# Designing a minibinder for adenosylcobinamide kinase

The target is adenosylcobinamide kinase from Urinicoccus: MITLITGGARSGKSSFAENLLEGKSDVTYIATSQVYDDEMKERVRQHKLRRPQEWNTWESPLKLRDCPYKTSYYLLDCLTLLTTNHTFDILKDGDHISPEMQEEIEKKIKAEIFALCQDVRKTSSHLIMVTNEVGYSIVPENHLSRVFRDIQGRINQYAAELADRAYIVICGQGVLIKG

The starting binder is: SRRRLVNSAFTIAIPIAPVDDPDEVRAIRREFDRQLERHGDEGALAWLREYLRRGGLDEAEAVVDVVLARMR

Predicted complex (target, then binder):
Amino acid sequence: MITLITGGARSGKSSFAENLLEGKSDVTYIATSQVYDDEMKERVRQHKLRRPQEWNTWESPLKLRDCPYKTSYYLLDCLTLLTTNHTFDILKDGDHISPEMQEEIEKKIKAEIFALCQDVRKTSSHLIMVTNEVGYSIVPENHLSRVFRDIQGRINQYAAELADRAYIVICGQGVLIKG
Amino acid sequence: SRRRLVNSAFTIAIPIAPVDDPDEVRAIRREFDRQLERHGDEGALAWLREYLRRGGLDEAEAVVDVVLARMR
């Protein structure tokens, strides 16, 4: 079972996703955030303490394949940062994404999502993926902002295609949009 | 090049943390540019990270962390 949860900033999408797993102990939380300094390490630690202590945490900024944990439930938080990580990995020190770079970024991210979804299907486990809705934000004035929004939109569409269910979270409320 | 990467942090973080008011976006940009002038690349990113953190904009804040990690 694969579920996609999308929403804007401060929509409550992460809480909605966690509440779908309320009472489950056999869970792997897949964290795509990167930790830069000791302040961020402590914030990540504090966020982990808010989740049930029996949940595994896999910190994986670029990869979704070869998860070291085999659990009945997976919570991927989030596709937005996965997309960000791959984008900067290819962009390096630049500020321009060519059509060829965009295609490579999307291909790499889709391959990771697909591999995780296949593993979930093969083991009959459950996956919840969290992402940001970017289609209703203010249109950025520069090229990089527009291309990034386009990449994220396409990744969200791909994840929704693979998912059995999809929700949009608005004001803390989940609205079923697929399934 | 490094300055371009720093500006990209702002450019990517704003679409993720949609700021609805164009005047607010301009104000944030002006303050980011002021931080760049006074405190350099890392100072500006630290300011932006703190601004986004106080706003509860965790995903946008994490974009700044990605850029900070890549500058090392």
């Amino acid at each position: 079972m694969i579920t996609l949860i999308t929403g804007g900033a401060r929509s409550g999408k992460s809480s909605f996703a966690e509440n779908l797993l309320e009472g489950k102990s056999d869970v792997t939380y897949i964290a795509t955030s990167q930790v830069y300094d000791d302040e961020m390490k402590e914030r990540v630690r504090q966020h982990k303490l808010r989740r049930p202590q029996e949940w595994n945490t896999w910190e994986s900024p670029l990869k979704l394949r070869d998860c070291p944990y085999k659990t009945s439930y997976y919570l991927l938080d989030c596709l937005t940062l996965l997309t960000t990580n791959h984008t900067f990995d290819i962009l390096k020190d630049g500020d321009h994404i060519s059509p060829e770079m965009q295609e490579e970024i999307e291909k790499k991210i889709k391959a990771e999502i697909f591999a995780l979804c296949q593993d979930v299907r093969k083991t009959s486990s459950h996956l919840i993926m969290v992402t940001n809705e970017v289609g209703y934000s203010i249109v950025p004035e520069n090229h990089l902002s527009r291309v990034f929004r386009d990449i994220q939109g396409r990744i969200n569409q791909y994840a929704a295609e693979l998912a059995d269910r999809a929700y949009i979270v608005i004001c803390g409320q989940g609205v079923l949009i697929k399934g | 090049s490094r300055r371009r990467l720093v500006n990209s942090a702002f450019t990517i973080a704003i679409p993720i943390a949609p700021v609805d008011d164009p005047d607010e976006v301009r104000a944030i940009r002006r303050e980011f540019d002021r931080q760049l002038e006074r405190h350099g690349d890392e100072g500006a990113l630290a300011w932006l990270r703190e601004y986004l953190r106080r706003g509860g904009l965790d995903e946008a804040e994490a974009v700044v962390d990605v850029v900070l990690a890549r500058m090392r």

All structures here are computer models, and the binding outcomes are predictions drawn from them, not measurements.

## The amino terminus and the third and fourth helices

Is predicted binding gained or reduced with the binder swaps Arg53 to Gln and Leu68 to Lys? Reduced. Originally, Arg53 in helix 3 forms a salt bridge with target Glu39, and Leu68 in helix 4 rests against target Tyr36. One swap removes a charge and the other adds one at a hydrophobic contact. Either could hurt, but the variant cannot be placed reliably on the target.

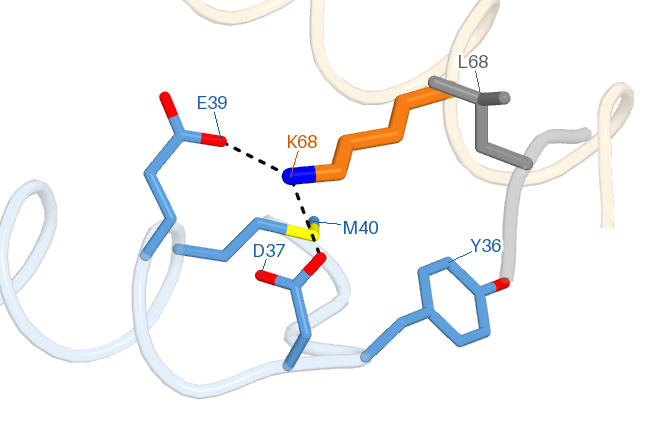
Leu68 to Lys near target Tyr36, Asp37, Glu39 and Met40, with the old side chain gray, the new one orange and target residues blue. Here and below, any dashes link polar atoms that lie close in one sampled model; only those that persist from model to model count as bonds in the text.

Does Ser1 to Ala improve predicted recognition of the target? No, it worsens. The terminal serine only grazes target Asp93, and the variant's placement is uncertain, so the contacts offer no explanation.

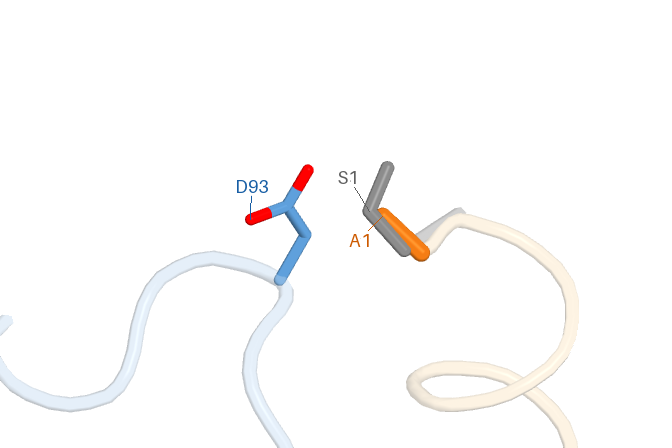
Ser1 to Ala beside target Asp93.

Is modelled binding lower or higher after Ser1 to Tyr and Ala17 to Ile? Lower. Both swaps add bulk at faint contacts, Ser1 with target Asp93 and Ala17, in helix 1, with target Ala9. No dependable complex emerges to show whether crowding is responsible.

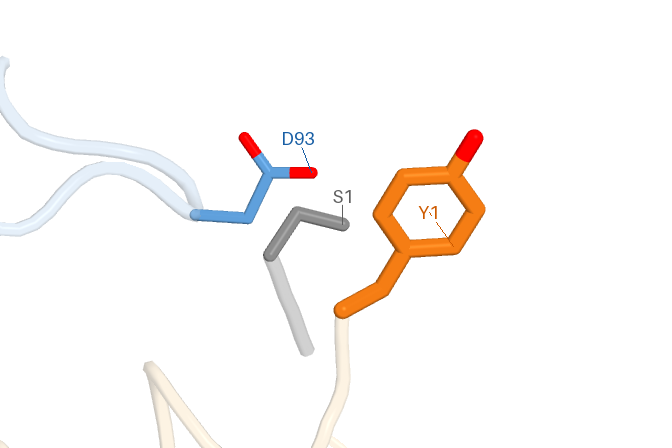
Ser1 to Tyr beside target Asp93.

Are Ala62 to Leu and Arg70 to Ile positive, negative or null for predicted affinity? Negative, most likely. In helix 4, Ala62 sits against target Leu81, while Arg70 lies on target Phe88, hydrogen-bonds to its backbone and pairs with target Asp89. Isoleucine's side chain can make neither polar link, and leucine may be too large, though the modelled arrangement is unreliable. The starting sequence remains the working design.

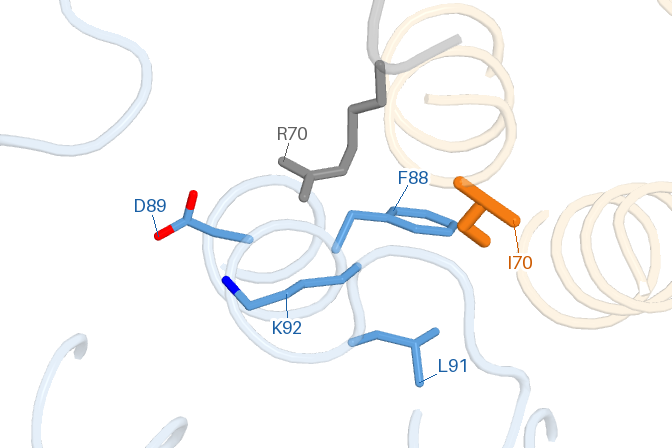
Arg70 to Ile, overlaid on the earlier design's pose, near target Phe88, Asp89, Leu91 and Lys92.

## Around target Ala9, Phe88 and Arg43

Is Pro18 to Gln predicted to favor binding or disfavor it? It strongly favors it. In the loop after helix 1, proline leans on target Ser137. Glutamine instead lies against target Gly8 and hydrogen-bonds to the backbone of target Ala9. Its amide probably supplies a polar anchor that proline's ring cannot. Gln18 joins the working design.

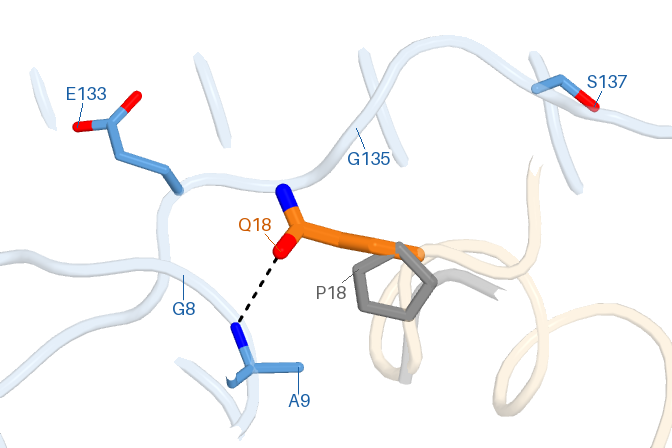
Pro18 to Gln among target Gly8, Ala9, Glu133, Gly135 and Ser137.

Relative to the working design, is the Ser8 to Phe variant predicted to bind tighter or looser? Much looser. This helix 1 serine touches target Phe88, and phenylalanine reaches Leu91 and Leu144 as well. However, binder Thr11 loses target Asn142 and Leu144, and binder Ile12 loses Phe88. The ring seems to gain contacts by displacing its neighbors.

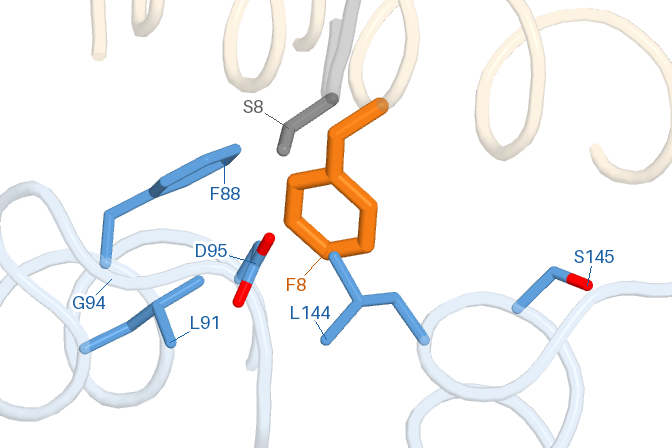
Ser8 to Phe near target Phe88, Leu91 and Leu144.

Is computed binding gained or reduced with Arg53 to Glu? Reduced. Arg53 now lies against target Arg43, so reversing its charge looks attractive. Yet glutamate hardly reaches Arg43, and binder Glu42 loses its hydrogen bond to target Tyr36, although binder Asp65 gains a salt bridge to Arg43. Arginine's long side chain may provide packing worth more than the repulsion costs, so it stays.

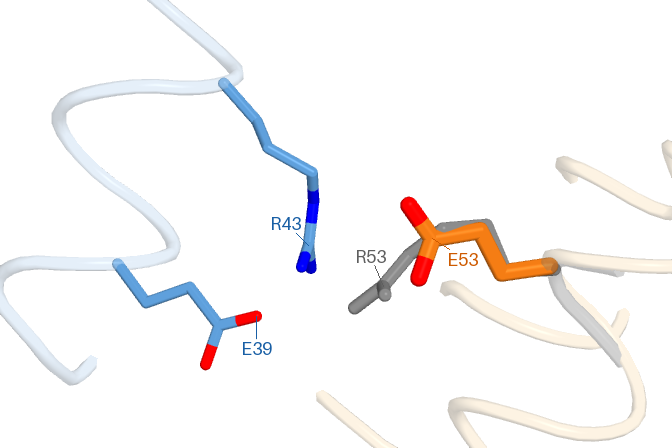
Arg53 to Glu near target Glu39 and Arg43.

Do Ile12 to Phe and Ala62 to Gly improve predicted recognition? No, it declines. Ile12, in helix 1, fits against target Phe88, Leu144 and Phe148, and phenylalanine adds Thr87 and Leu91. Glycine, meanwhile, gives up most of the contact with target Leu81 and tends to loosen helices. Either an oversized ring or the missing methyl could explain the loss.

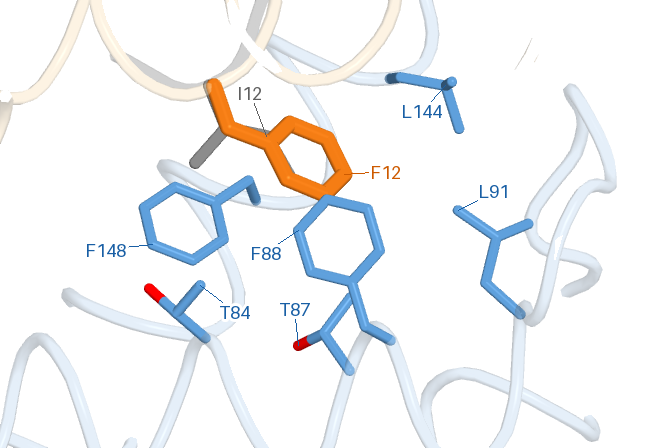
Ile12 to Phe near target Thr87, Phe88, Leu91, Leu144 and Phe148.

## Along the first and fourth helices

Is modelled binding lower or higher after Arg4 to Lys and Asp65 to Asn? Higher. Position 4, in helix 1, still touches target Asp95, and position 65, in helix 4, still touches target Met40. Removing a negative charge near target Asp37 and Glu39 might help, but the contacts reveal no clear cause. Both swaps are kept.

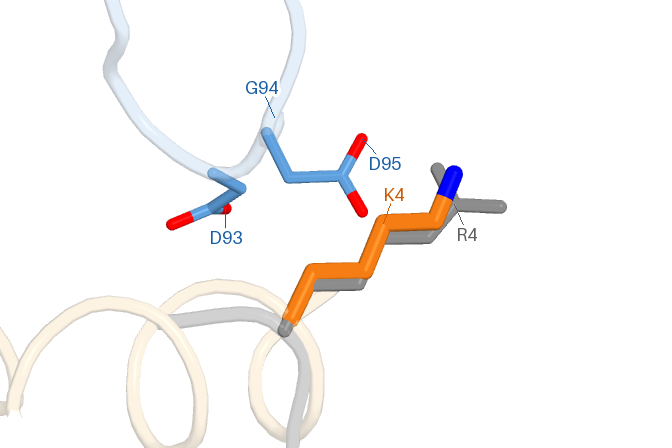
Arg4 to Lys beside target Asp93, Gly94 and Asp95.

Are Pro15 to Val and Ala69 to Leu positive, negative or null for computed affinity? Probably positive. In helix 1, valine trades proline's backbone hydrogen bond with target Gly135 for packing against target Ser145 and Phe148. In helix 4, leucine settles onto target Gln34, Val35 and Tyr36, where alanine scarcely reaches. Better filling at either site may outweigh the salt bridge lost between binder Arg70 and target Asp89. Both enter the working design.

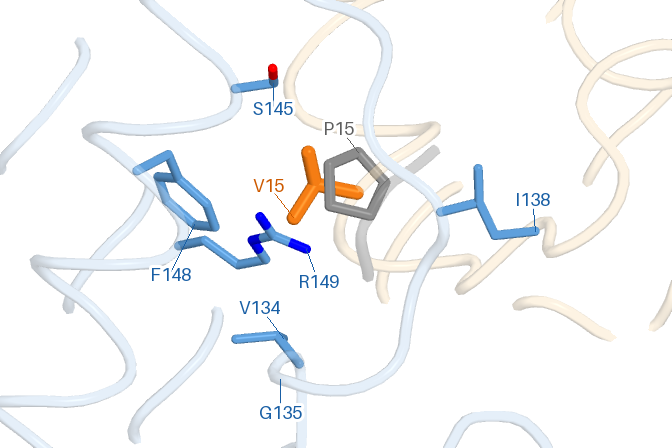
Pro15 to Val near target Gly135, Ser145 and Phe148.

## The first helix, the following loop and the Tyr36 patch

Is Asp20 to Glu predicted to favor binding or disfavor it? Neither, it seems. This loop aspartate skims target Ser137 and Ile138, and glutamate skims Tyr136 and Ile138. With the same charge and so little contact, the extra length apparently matters little. Asp20 stays.

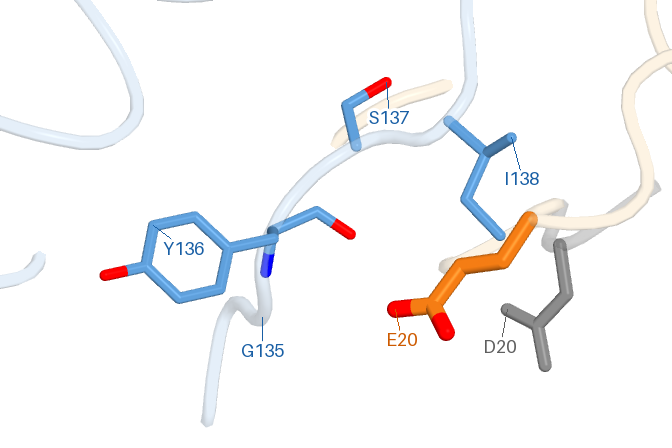
Asp20 to Glu near target Tyr136, Ser137 and Ile138.

Is the variant with Ile12 to Asn and Gln18 to Ala a tighter or looser binder in the model? Far looser. Asparagine hydrogen-bonds to target Ser145 but abandons Phe88 and Leu144. Alanine forfeits glutamine's hydrogen bonds to the target backbone at Ala9 and Glu133. A hydrophobic anchor and a polar one weaken together, so their shares of the loss are unknown.

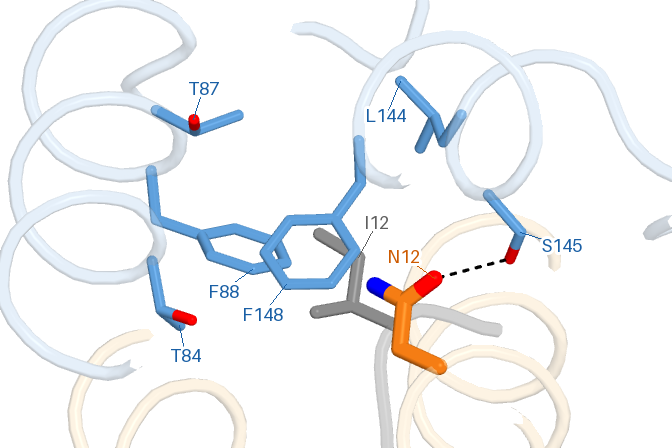
Ile12 to Asn near target Phe88, Leu144, Ser145 and Phe148.

Is predicted binding gained or reduced with Thr11 to Ile and Val19 to Ile? Gained. In helix 1, Ile11 keeps threonine's contacts with target Leu144 and Ser145 and adds Asn142, while binder Ile14 picks up target Pro140. Loop position 19 merely shifts a glancing contact from target Ile138 to Val139. Fuller packing around position 11 is the likelier cause, though it is not tested alone. Both swaps carry forward.

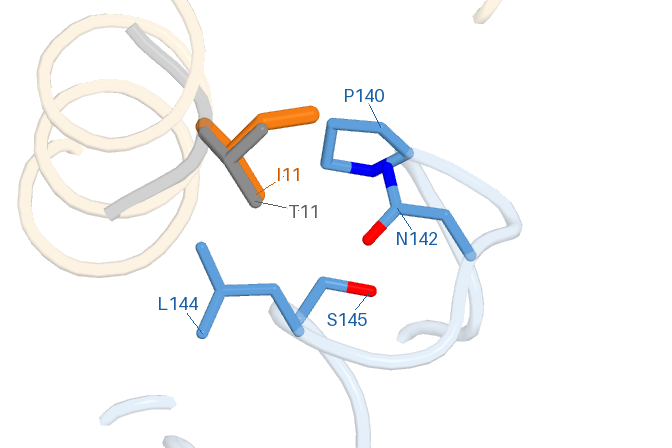
Thr11 to Ile near target Pro140, Asn142, Leu144 and Ser145.

Do Val15 to Tyr and Ile19 to Leu improve modelled recognition? No, it worsens sharply. Valine nestles among target Val134, Ser145, Phe148 and Arg149. Tyrosine leaves Val134 and extends to Ser137 and Pro140, while Leu19 makes no lasting contact. Binder Ile14, Asp20 and Val25 also lose contacts, suggesting that the large ring may push this region away.

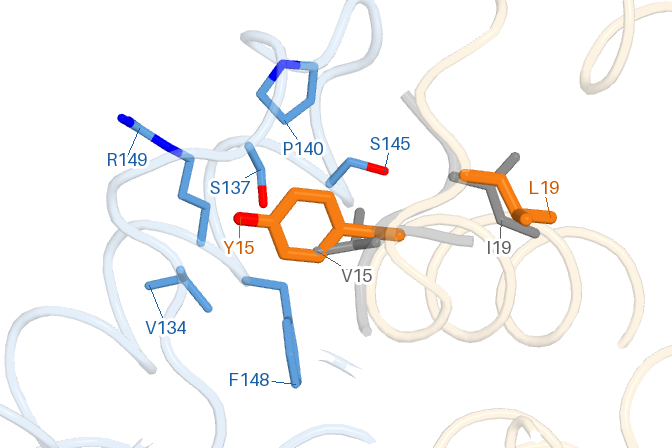
Val15 to Tyr and Ile19 to Leu, with target Val134, Ser137, Pro140, Ser145, Phe148 and Arg149.

Is computed binding lower or higher after Gln18 to Val and Leu68 to Arg? Much lower, and the binder's placement becomes doubtful. Valine's side chain cannot reproduce glutamine's hydrogen bonds to target Ala9 and Glu133, and arginine puts a charge where leucine meets target Tyr36. Both changes echo earlier losses, but neither is isolated.

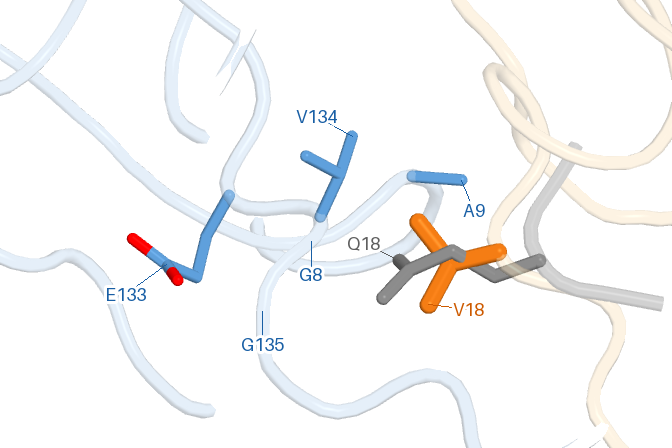
Gln18 to Val near target Gly8, Ala9, Glu133 and Val134.

Are Ser8 to Pro and Leu69 to Ile positive, negative or null for predicted affinity? Strongly negative, most likely. Ile69 retains leucine's contacts with target Gln34, Val35 and Tyr36. Proline loses serine's packing on target Phe88 and its hydrogen bond to the backbone of target Gly94. The binder shifts, and its Lys4 and Leu5 lose contacts too, which points to proline distorting helix 1.

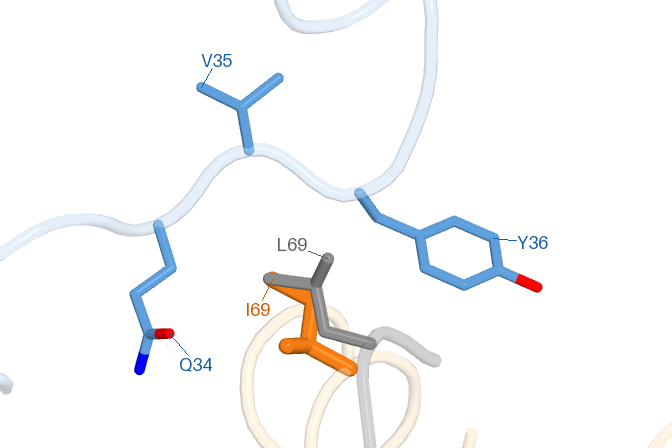
Leu69 to Ile beside target Gln34, Val35 and Tyr36.

## What the target wants from a binder

The best design carries Lys4, Ile11, Val15, Gln18, Ile19, Asn65 and Leu69. It is predicted to bind far better than the starting sequence, with a confidently modelled interface.

Its sequence is: SRRKLVNSAFIIAIVIAQIDDPDEVRAIRREFDRQLERHGDEGALAWLREYLRRGGLDEAEAVVNVVLLRMR

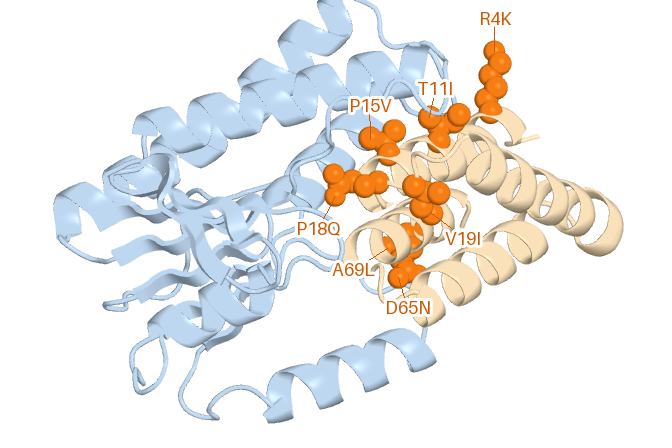
The final complex, with the target pale blue, the binder pale orange and side chains that differ from the start as orange spheres.

The predictions favor glutamine at binder position 18, bonding to the target backbone at Ala9 and Glu133. This is the clearest gain from a single swap. Along helix 1, they favor aliphatic side chains at 11, 12 and 15, covering the target surface around Phe88, Leu144 and Phe148, and a small serine at 8.

On the other helices, they favor leucines at 68 and 69 against target Tyr36, alanine at 62 against target Leu81, and arginines at 53 and 70. Apart from position 53, that evidence comes from paired swaps, as does the support for Lys4, Ile19 and Asn65. Position 20 accepts either acidic residue.

The models argue against aromatic rings at 8, 12 and 15, proline at 8, positive charge at 68, and replacing Gln18 or Ser1, again often from paired swaps. Added bulk appears useful only where it fills a gap without dislodging neighboring contacts.